# Reading a minibinder's interface with YciE

A lone phenylalanine is the only aromatic residue in this binding site on YciE, a ferritin-like metal-binding protein from Paracoccaceae. Beyond it stretches a mostly helical surface of leucines, a methionine, and many charged and polar side chains.

The target sequence: MKTFNDLFMHFLKDMYFAEQSILKMLPELAAAADDGRLGAVLQGRADETRQQIARLEEAFKALDQKPEGVTCEAILGLLQETEDVLNDGQGKGALQDAGLLACLQAIQHYEIARFNTLGAWARAKGLPAASHLQGALDMANAQHATLDDLAAAIHDSAVAA

The starting design, a 94-residue minibinder: SRRIRRRLRRELIRQIREMERIKEIVKGDPLYGYLARKTLAFLRRMLEELKNLTPEEEEEFKRRVERSKRRVRRRAKMAVDYDRAVRQAKRHNQ

Backbone model:
């Protein structure tokens, strides 16, 4: 990466790939959830993720760039760890739910970190993408709050099991 | 035990062949390709472990082979989902 624009665009493309990859995995993750509230959150996450993809597409448009992703090694690793929880467990139950929630929280914090950075850079440079990236960060923070609200109940059930 | 090991080996080879087919189907998708490669590497490592399996380890290894079946079935569904998405994209562009 030779310039600031190269780095910014690389991270933007990373997040486009990441959101698309999360969307592809959500049906499997929702199907694996045992707790009804966790299942409902994952069902609603599909629409939220489509909104994130749309925000990223508006950010590309604002920059006169074609929306496209690059392979994001970080999200591949996080999603593989999520798959490992489902693969290595005994199936649906409180323990699998706690592992799944922990993996979702790690993914969520990756999204927050990247959208925060992209938003801060776009604002500092006065880029027209800034408002769309702020919207993406706001959504990611709201998603984090939702996972936090679930966490006590999900982890208590796993410890009690 | 020798009969059990032979059955386990045959099943792992079947799972590996299935994953090789899945990997080929989904190779155009970076996420699905990645997940397929990781599953295939995992199965190949299990096949190596079987070579040195003790009789005491056989029952747990048998359960691991059953769990890996579920992993392979999830990857097969992934391949179906990929194939459907590719067909839908072709219809839209035509």
């Amino acid at each position: 990466m030779k310039t600031f624009n190269d780095l910014f665009m690389h991270f933007l493309k990373d997040m486009y790939f990441a959101e698309q990859s999360i969307l592809k995995m959500l049906p499997e993750l929702a199907a694996a959830a045992d707790d009804g509230r966790l299942g409902a959150v994952l069902q609603g996450r599909a629409d939220e993720t489509r909104q994130q993809i749309a925000r990223l597409e508006e950010a590309f448009k604002a920059l006169d760039q074609k929306p496209e992703g690059v392979t994001c090694e970080a999200i591949l690793g996080l999603l593989q760890e999520t798959e490992d929880v489902l693969n290595d467990g005994q199936g649906k139950g409180a323990l699998q739910d706690a592992g799944l929630l922990a993996c979702l929280q790690a993914i969520q914090h990756y999204e927050i970190a990247r959208f925060n950075t992209l938003g801060a850079w776009a604002r500092a440079k006065g880029l027209p993408a800034a408002s769309h990236l702020q919207g993406a960060l706001d959504m990611a923070n709201a998603q984090h709050a939702t996972l936090d609200d679930l966490a006590a109940a999900i982890h208590d059930s796993a410890v009690a099991a | 035990s020798r009969r059990i090991r032979r059955r386990l080996r045959r099943e792992l080879i079947r799972q590996i062949r299935e994953m090789e087919r899945i990997k080929e189907i989904v190779k155009g998708d970076p996420l699905y390709g990645y997940l397929a490669r990781k599953t295939l590497a995992f199965l190949r490592r299990m096949l190596e472990e079987l070579k040195n399996l003790t009789p005491e380890e056989e029952e747990e290894f048998k359960r691991r082979v059953e769990r890996s079946k579920r992993r392979v079935r999830r990857r097969a569904k992934m391949a179906v989902d990929y194939d459907r998405a590719v067909r839908q994209a072709k219809r839209h562009n035509q």

All structures and binding effects here are computed estimates, and none has been tested experimentally. Each candidate makes one or more changes to the incumbent, the best binder so far, and is compared with it.

## The third helix and the acidic patch

The first candidate combines Arg71Leu and Arg75Asp in the binder's third helix. Arg71 forms a salt bridge with target Asp84 and rests against Asn87, while Arg75 pairs with target Glu28 and Glu83. As far as predicted binding goes, the combination is detrimental. Leu71 still meets Asn87, but Asp75 has no lasting partner. Trading positive charges for a negative one beside an acidic surface is a plausible cause, though neither change is tested separately.

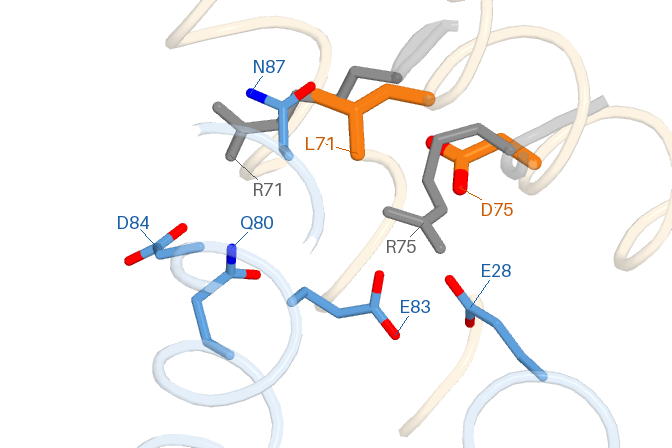
Arg71Leu and Arg75Asp near target Glu28, Glu83, Asp84 and Asn87, with old side chains gray, new ones orange and target residues blue. The close-ups each come from a single predicted structure, whose polar contacts are dashed; the text counts only contacts that most of the models share.

Next, Arg71Gln alone replaces the arginine that reaches target Asp84 and Asn87. In the model it appears to enhance binding, and this candidate becomes the incumbent. Glutamine stays against Asn87 without the salt bridge, suggesting that this position does not need a charge.

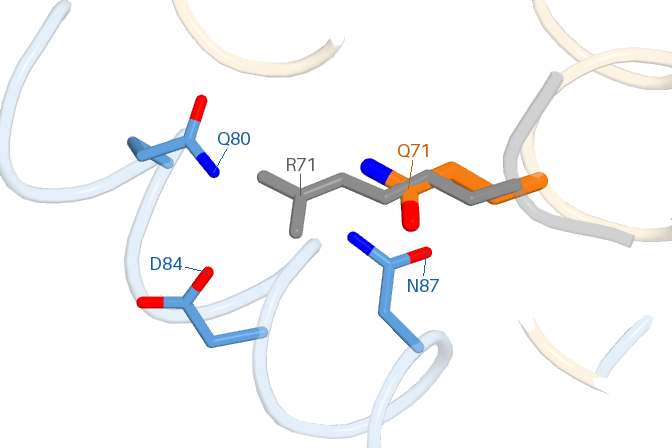
Arg71Gln beside target Gln80, Asp84 and Asn87.

## Where the target helix ends

Thr39Gln and Arg67Asn come together. Thr39, in the binder's second helix, has no consistent target contact, and Arg67, in the third, only grazes the target from Asn87 to Gln90. Set against the incumbent, the variant is predicted to bind tighter, and both changes are kept.

Gln39 hydrogen-bonds to target Asn87, and Asn67 to the backbone of target Leu86, Asn87 and Gly89. Binder Phe42 and Arg63 also gain contacts, while Gln71 and Arg74 give some up. A short amide suits the exposed backbone at a helix end, but the credit cannot be divided between the changes.

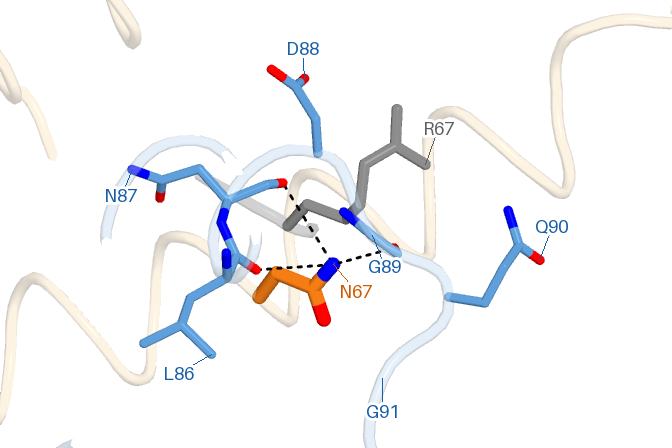
Arg67Asn beside the target stretch from Leu86 to Gly91.

Gln71Arg restores arginine where the binder's glutamine now hydrogen-bonds to target Glu28 and Glu83 and leans on Leu86. According to the structural model, binding is essentially unaffected, so Gln71 stays. Arginine makes salt bridges to both glutamates and reaches Asn87, but binder Phe42 and Arg64 lose hold of target Asp88. The gains and losses may cancel.

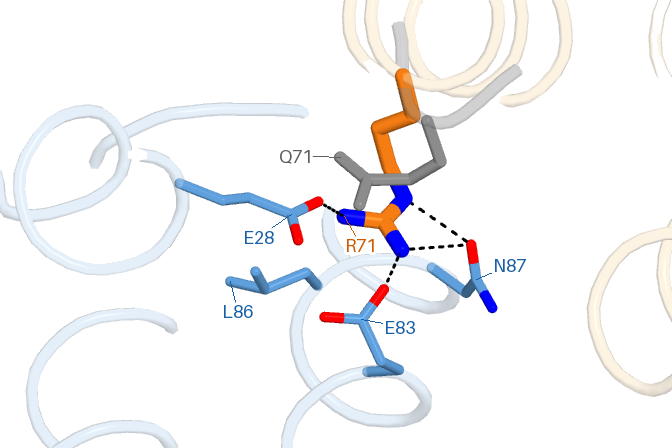
Gln71Arg among target Glu28, Glu83, Leu86 and Asn87.

## Along the second helix

Leu35Gln and Lys38Arg alter binder residues lying against target Met25 and Gln80, respectively. For binding, the pair is expected to be strongly detrimental. Both new side chains keep those partners, although contacts with target Asn87 and Asp88 slip elsewhere. A polar amide may be a poor match for methionine, but the arginine could also contribute.

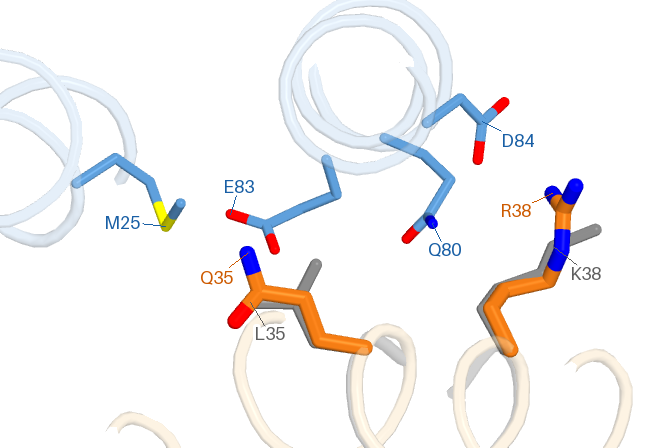
Leu35Gln and Lys38Arg near target Met25, Gln80, Glu83 and Asp84.

Tyr32Glu and Tyr34Leu replace two binder rings, the first resting on target Lys24 and the second on Leu76 and Gln80. Modelled together, they appear to impair binding severely. Glu32 hardly reaches the lysine despite its opposite charge, while Leu34 keeps the tyrosine's partners. Losing broad aromatic surfaces is a likely cost, at either position or both.

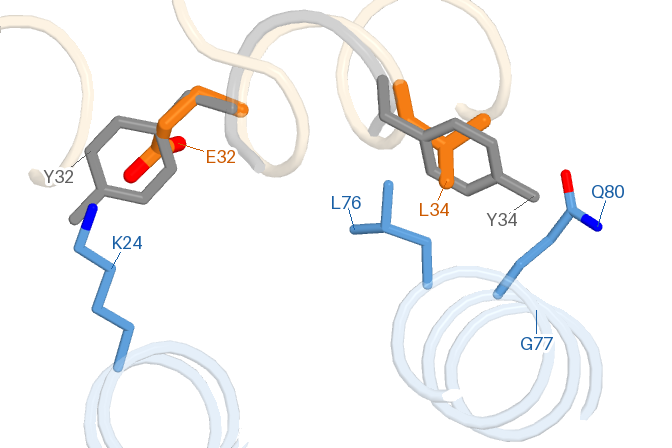
Tyr32Glu and Tyr34Leu with target Lys24, Leu76, Gly77 and Gln80.

Phe42Tyr adds a hydroxyl to the binder ring that lies against target Asn87 and Asp88. This variant is computed to bind tighter than the incumbent and takes its place. Tyr42 preserves the packing and adds hydrogen bonds to Asp88 and the Asn87 backbone, which probably explains the gain. Binder Met78 also settles against target Met25.

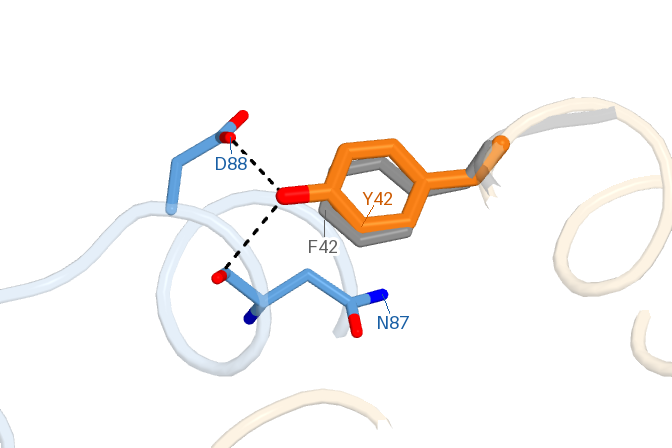
Phe42Tyr beside target Asn87 and Asp88.

Tyr34Gln puts an amide in place of the ring covering target Leu76 and Gln80. The model indicates a large decrease in binding. Gln34 touches Leu76 and hydrogen-bonds to its backbone, but no longer meets Gln80. The new bond seems a poor substitute for the ring's surface.

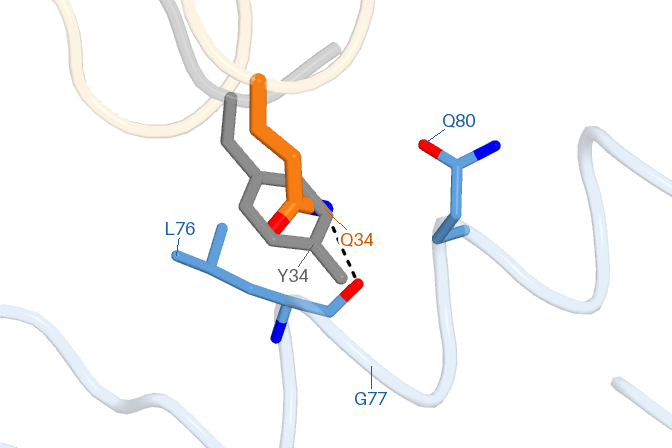
Tyr34Gln near target Leu76, Gly77 and Gln80.

## Across both target helices

The next candidate pairs Gln39Met with Arg74Ser. Binder Gln39 hydrogen-bonds to target Asn87, and Arg74 lies along target Glu28. In terms of predicted binding, the changes are detrimental. Each replacement only brushes its partner. Methionine lacks the amide and serine lacks the reach, so either could be responsible.

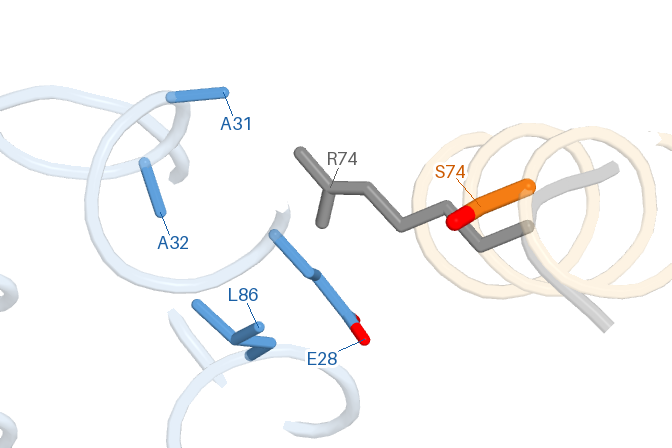
Arg74Ser near target Glu28, Ala31, Ala32 and Leu86.

Leu31Lys and Tyr32Glu introduce neighboring charges into the binder. Leu31 nestles among target Ser21, Lys24 and Leu76, with Tyr32 also on Lys24. Compared with the incumbent, the variant is predicted to bind far more weakly. The model finds no reliable placement for it, so there are no contacts to interpret. Burying a charge at position 31 may be costly, though Tyr32Glu also appears in an earlier unfavorable pair.

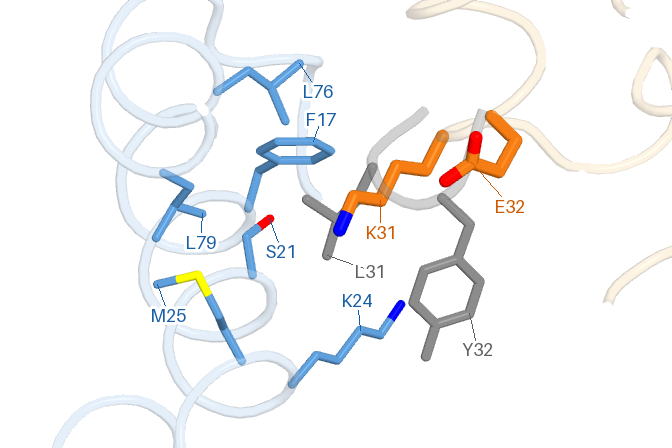
Leu31Lys and Tyr32Glu with target Phe17, Ser21, Lys24, Met25 and Leu76.

## The target's loop and the Leu76 patch

Asn67Trp places a large ring where the binder's asparagine hydrogen-bonds to the backbone of target Asn87 and Gly89. As modelled, it appears to impair binding greatly. Tryptophan lies against Gly89 and Gln90 without those bonds, and binder Tyr42 loses its grip on Asn87. The bulk seems to disrupt a closely fitted polar network.

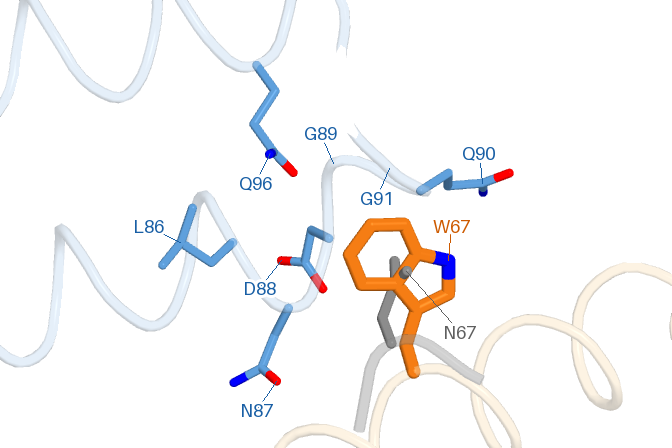
Asn67Trp beside target Asn87, Asp88, Gly89 and Gln90.

Leu31Phe enlarges the side chain seated among target Ser21, Lys24 and Leu76. According to the model, binding decreases sharply. Phe31 keeps those neighbors and adds target Met25 and Leu79, but binder Leu35 and Met78 lose Met25, and binder Pro30 leaves target Thr71. The ring may win its contacts by crowding out others.

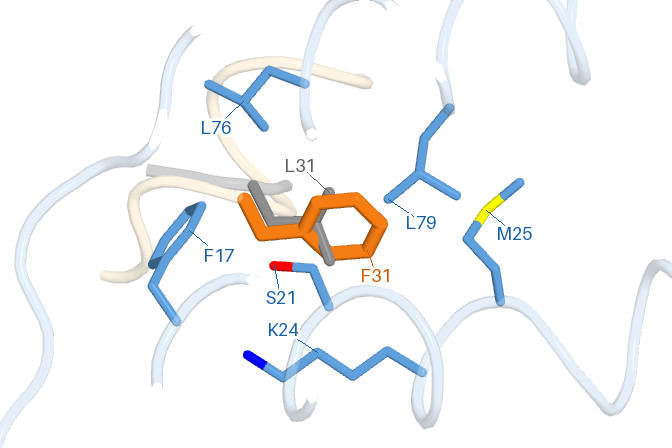
Leu31Phe among target Ser21, Lys24, Met25, Leu76 and Leu79.

Tyr34Phe removes only the hydroxyl from the ring on target Leu76 and Gln80. Where predicted binding is concerned, the change is about neutral, and the incumbent keeps tyrosine. Phenylalanine holds the same partners, suggesting that the ring does the work.

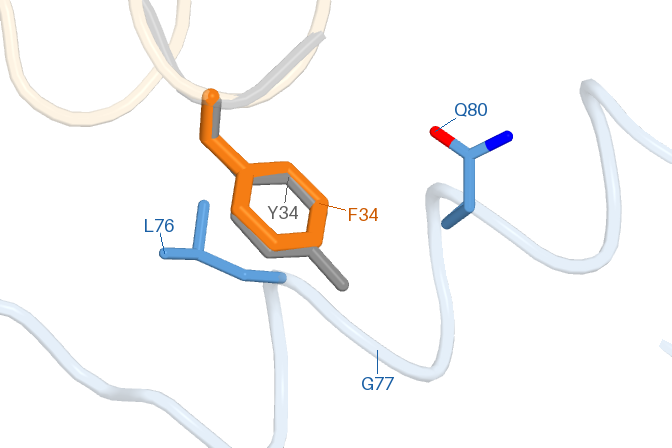
Tyr34Phe near target Leu76, Gly77 and Gln80.

Arg37Lys accompanies Asn67Arg. Binder Arg37 has no lasting target contact, whereas Asn67 bonds to the backbone of target Asn87 and Gly89. Modelling the pair suggests badly impaired binding. Lys37 remains unengaged, and Arg67 keeps the bond to Asn87 but not Gly89. Binder Arg63 also loses its hydrogen bond to target Gln90. A poorer fit at the loop is plausible, although Asn67Arg is not isolated here.

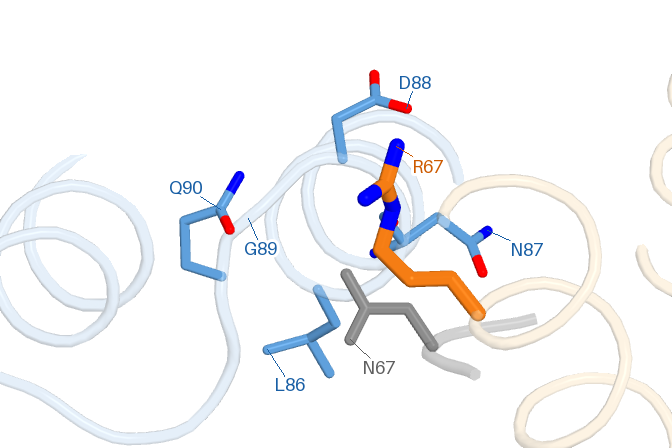
Asn67Arg beside the target stretch from Leu86 to Gln90.

Tyr34Ser swaps the ring against target Leu76 and Gln80 for a small hydroxyl-bearing side chain. Next to the incumbent, this variant is expected to bind much more weakly. Serine hydrogen-bonds to Gln80 but gives up Leu76. As with glutamine, a polar bond apparently cannot replace aromatic packing.

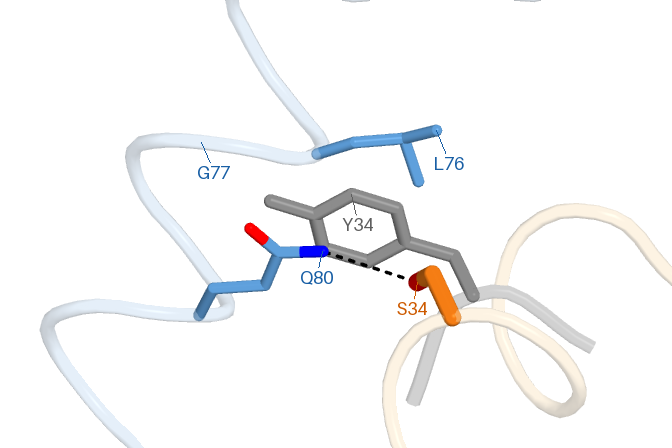
Tyr34Ser near target Leu76, Gly77 and Gln80.

## The whole interface

The best design carries Thr39Gln, Phe42Tyr, Arg67Asn and Arg71Gln. It is predicted to bind far better than the starting design, with a confidently modelled interface.

Its sequence: SRRIRRRLRRELIRQIREMERIKEIVKGDPLYGYLARKQLAYLRRMLEELKNLTPEEEEEFKRRVENSKRQVRRRAKMAVDYDRAVRQAKRHNQ

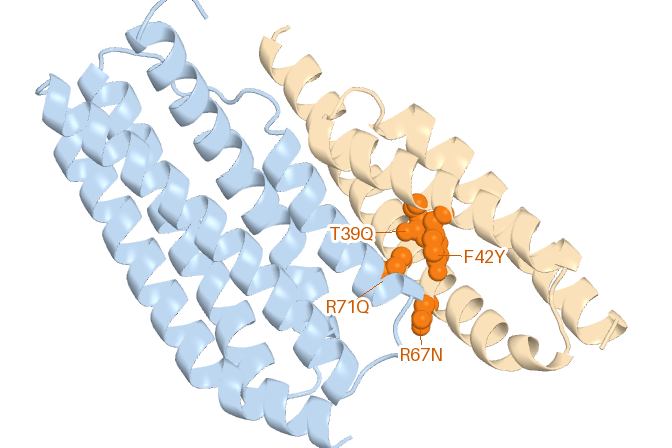
The final complex, with the target pale blue, the binder pale orange and side chains that differ from the start as orange spheres.

Around target Lys24, Met25 and Leu76, the predictions favor well-fitted hydrophobic packing. That means leucine at binder position 31 and an aromatic ring at 34, with or without a hydroxyl. Tyr32 and Leu35 also look worth keeping, though that evidence comes from paired changes.

Around target Asn87, Asp88 and Gly89, they favor well-placed hydrogen bonds from binder Tyr42 and the jointly introduced Gln39 and Asn67. Facing target Glu28 and Glu83, glutamine is enough at binder position 71, while paired changes argue for retaining Arg74 and Arg75.

The predictions discourage extra bulk at binder positions 31 and 67, small or flexible polar replacements for the ring at 34 and, more tentatively, new charges in the hydrophobic patch or an acid facing the target's glutamates.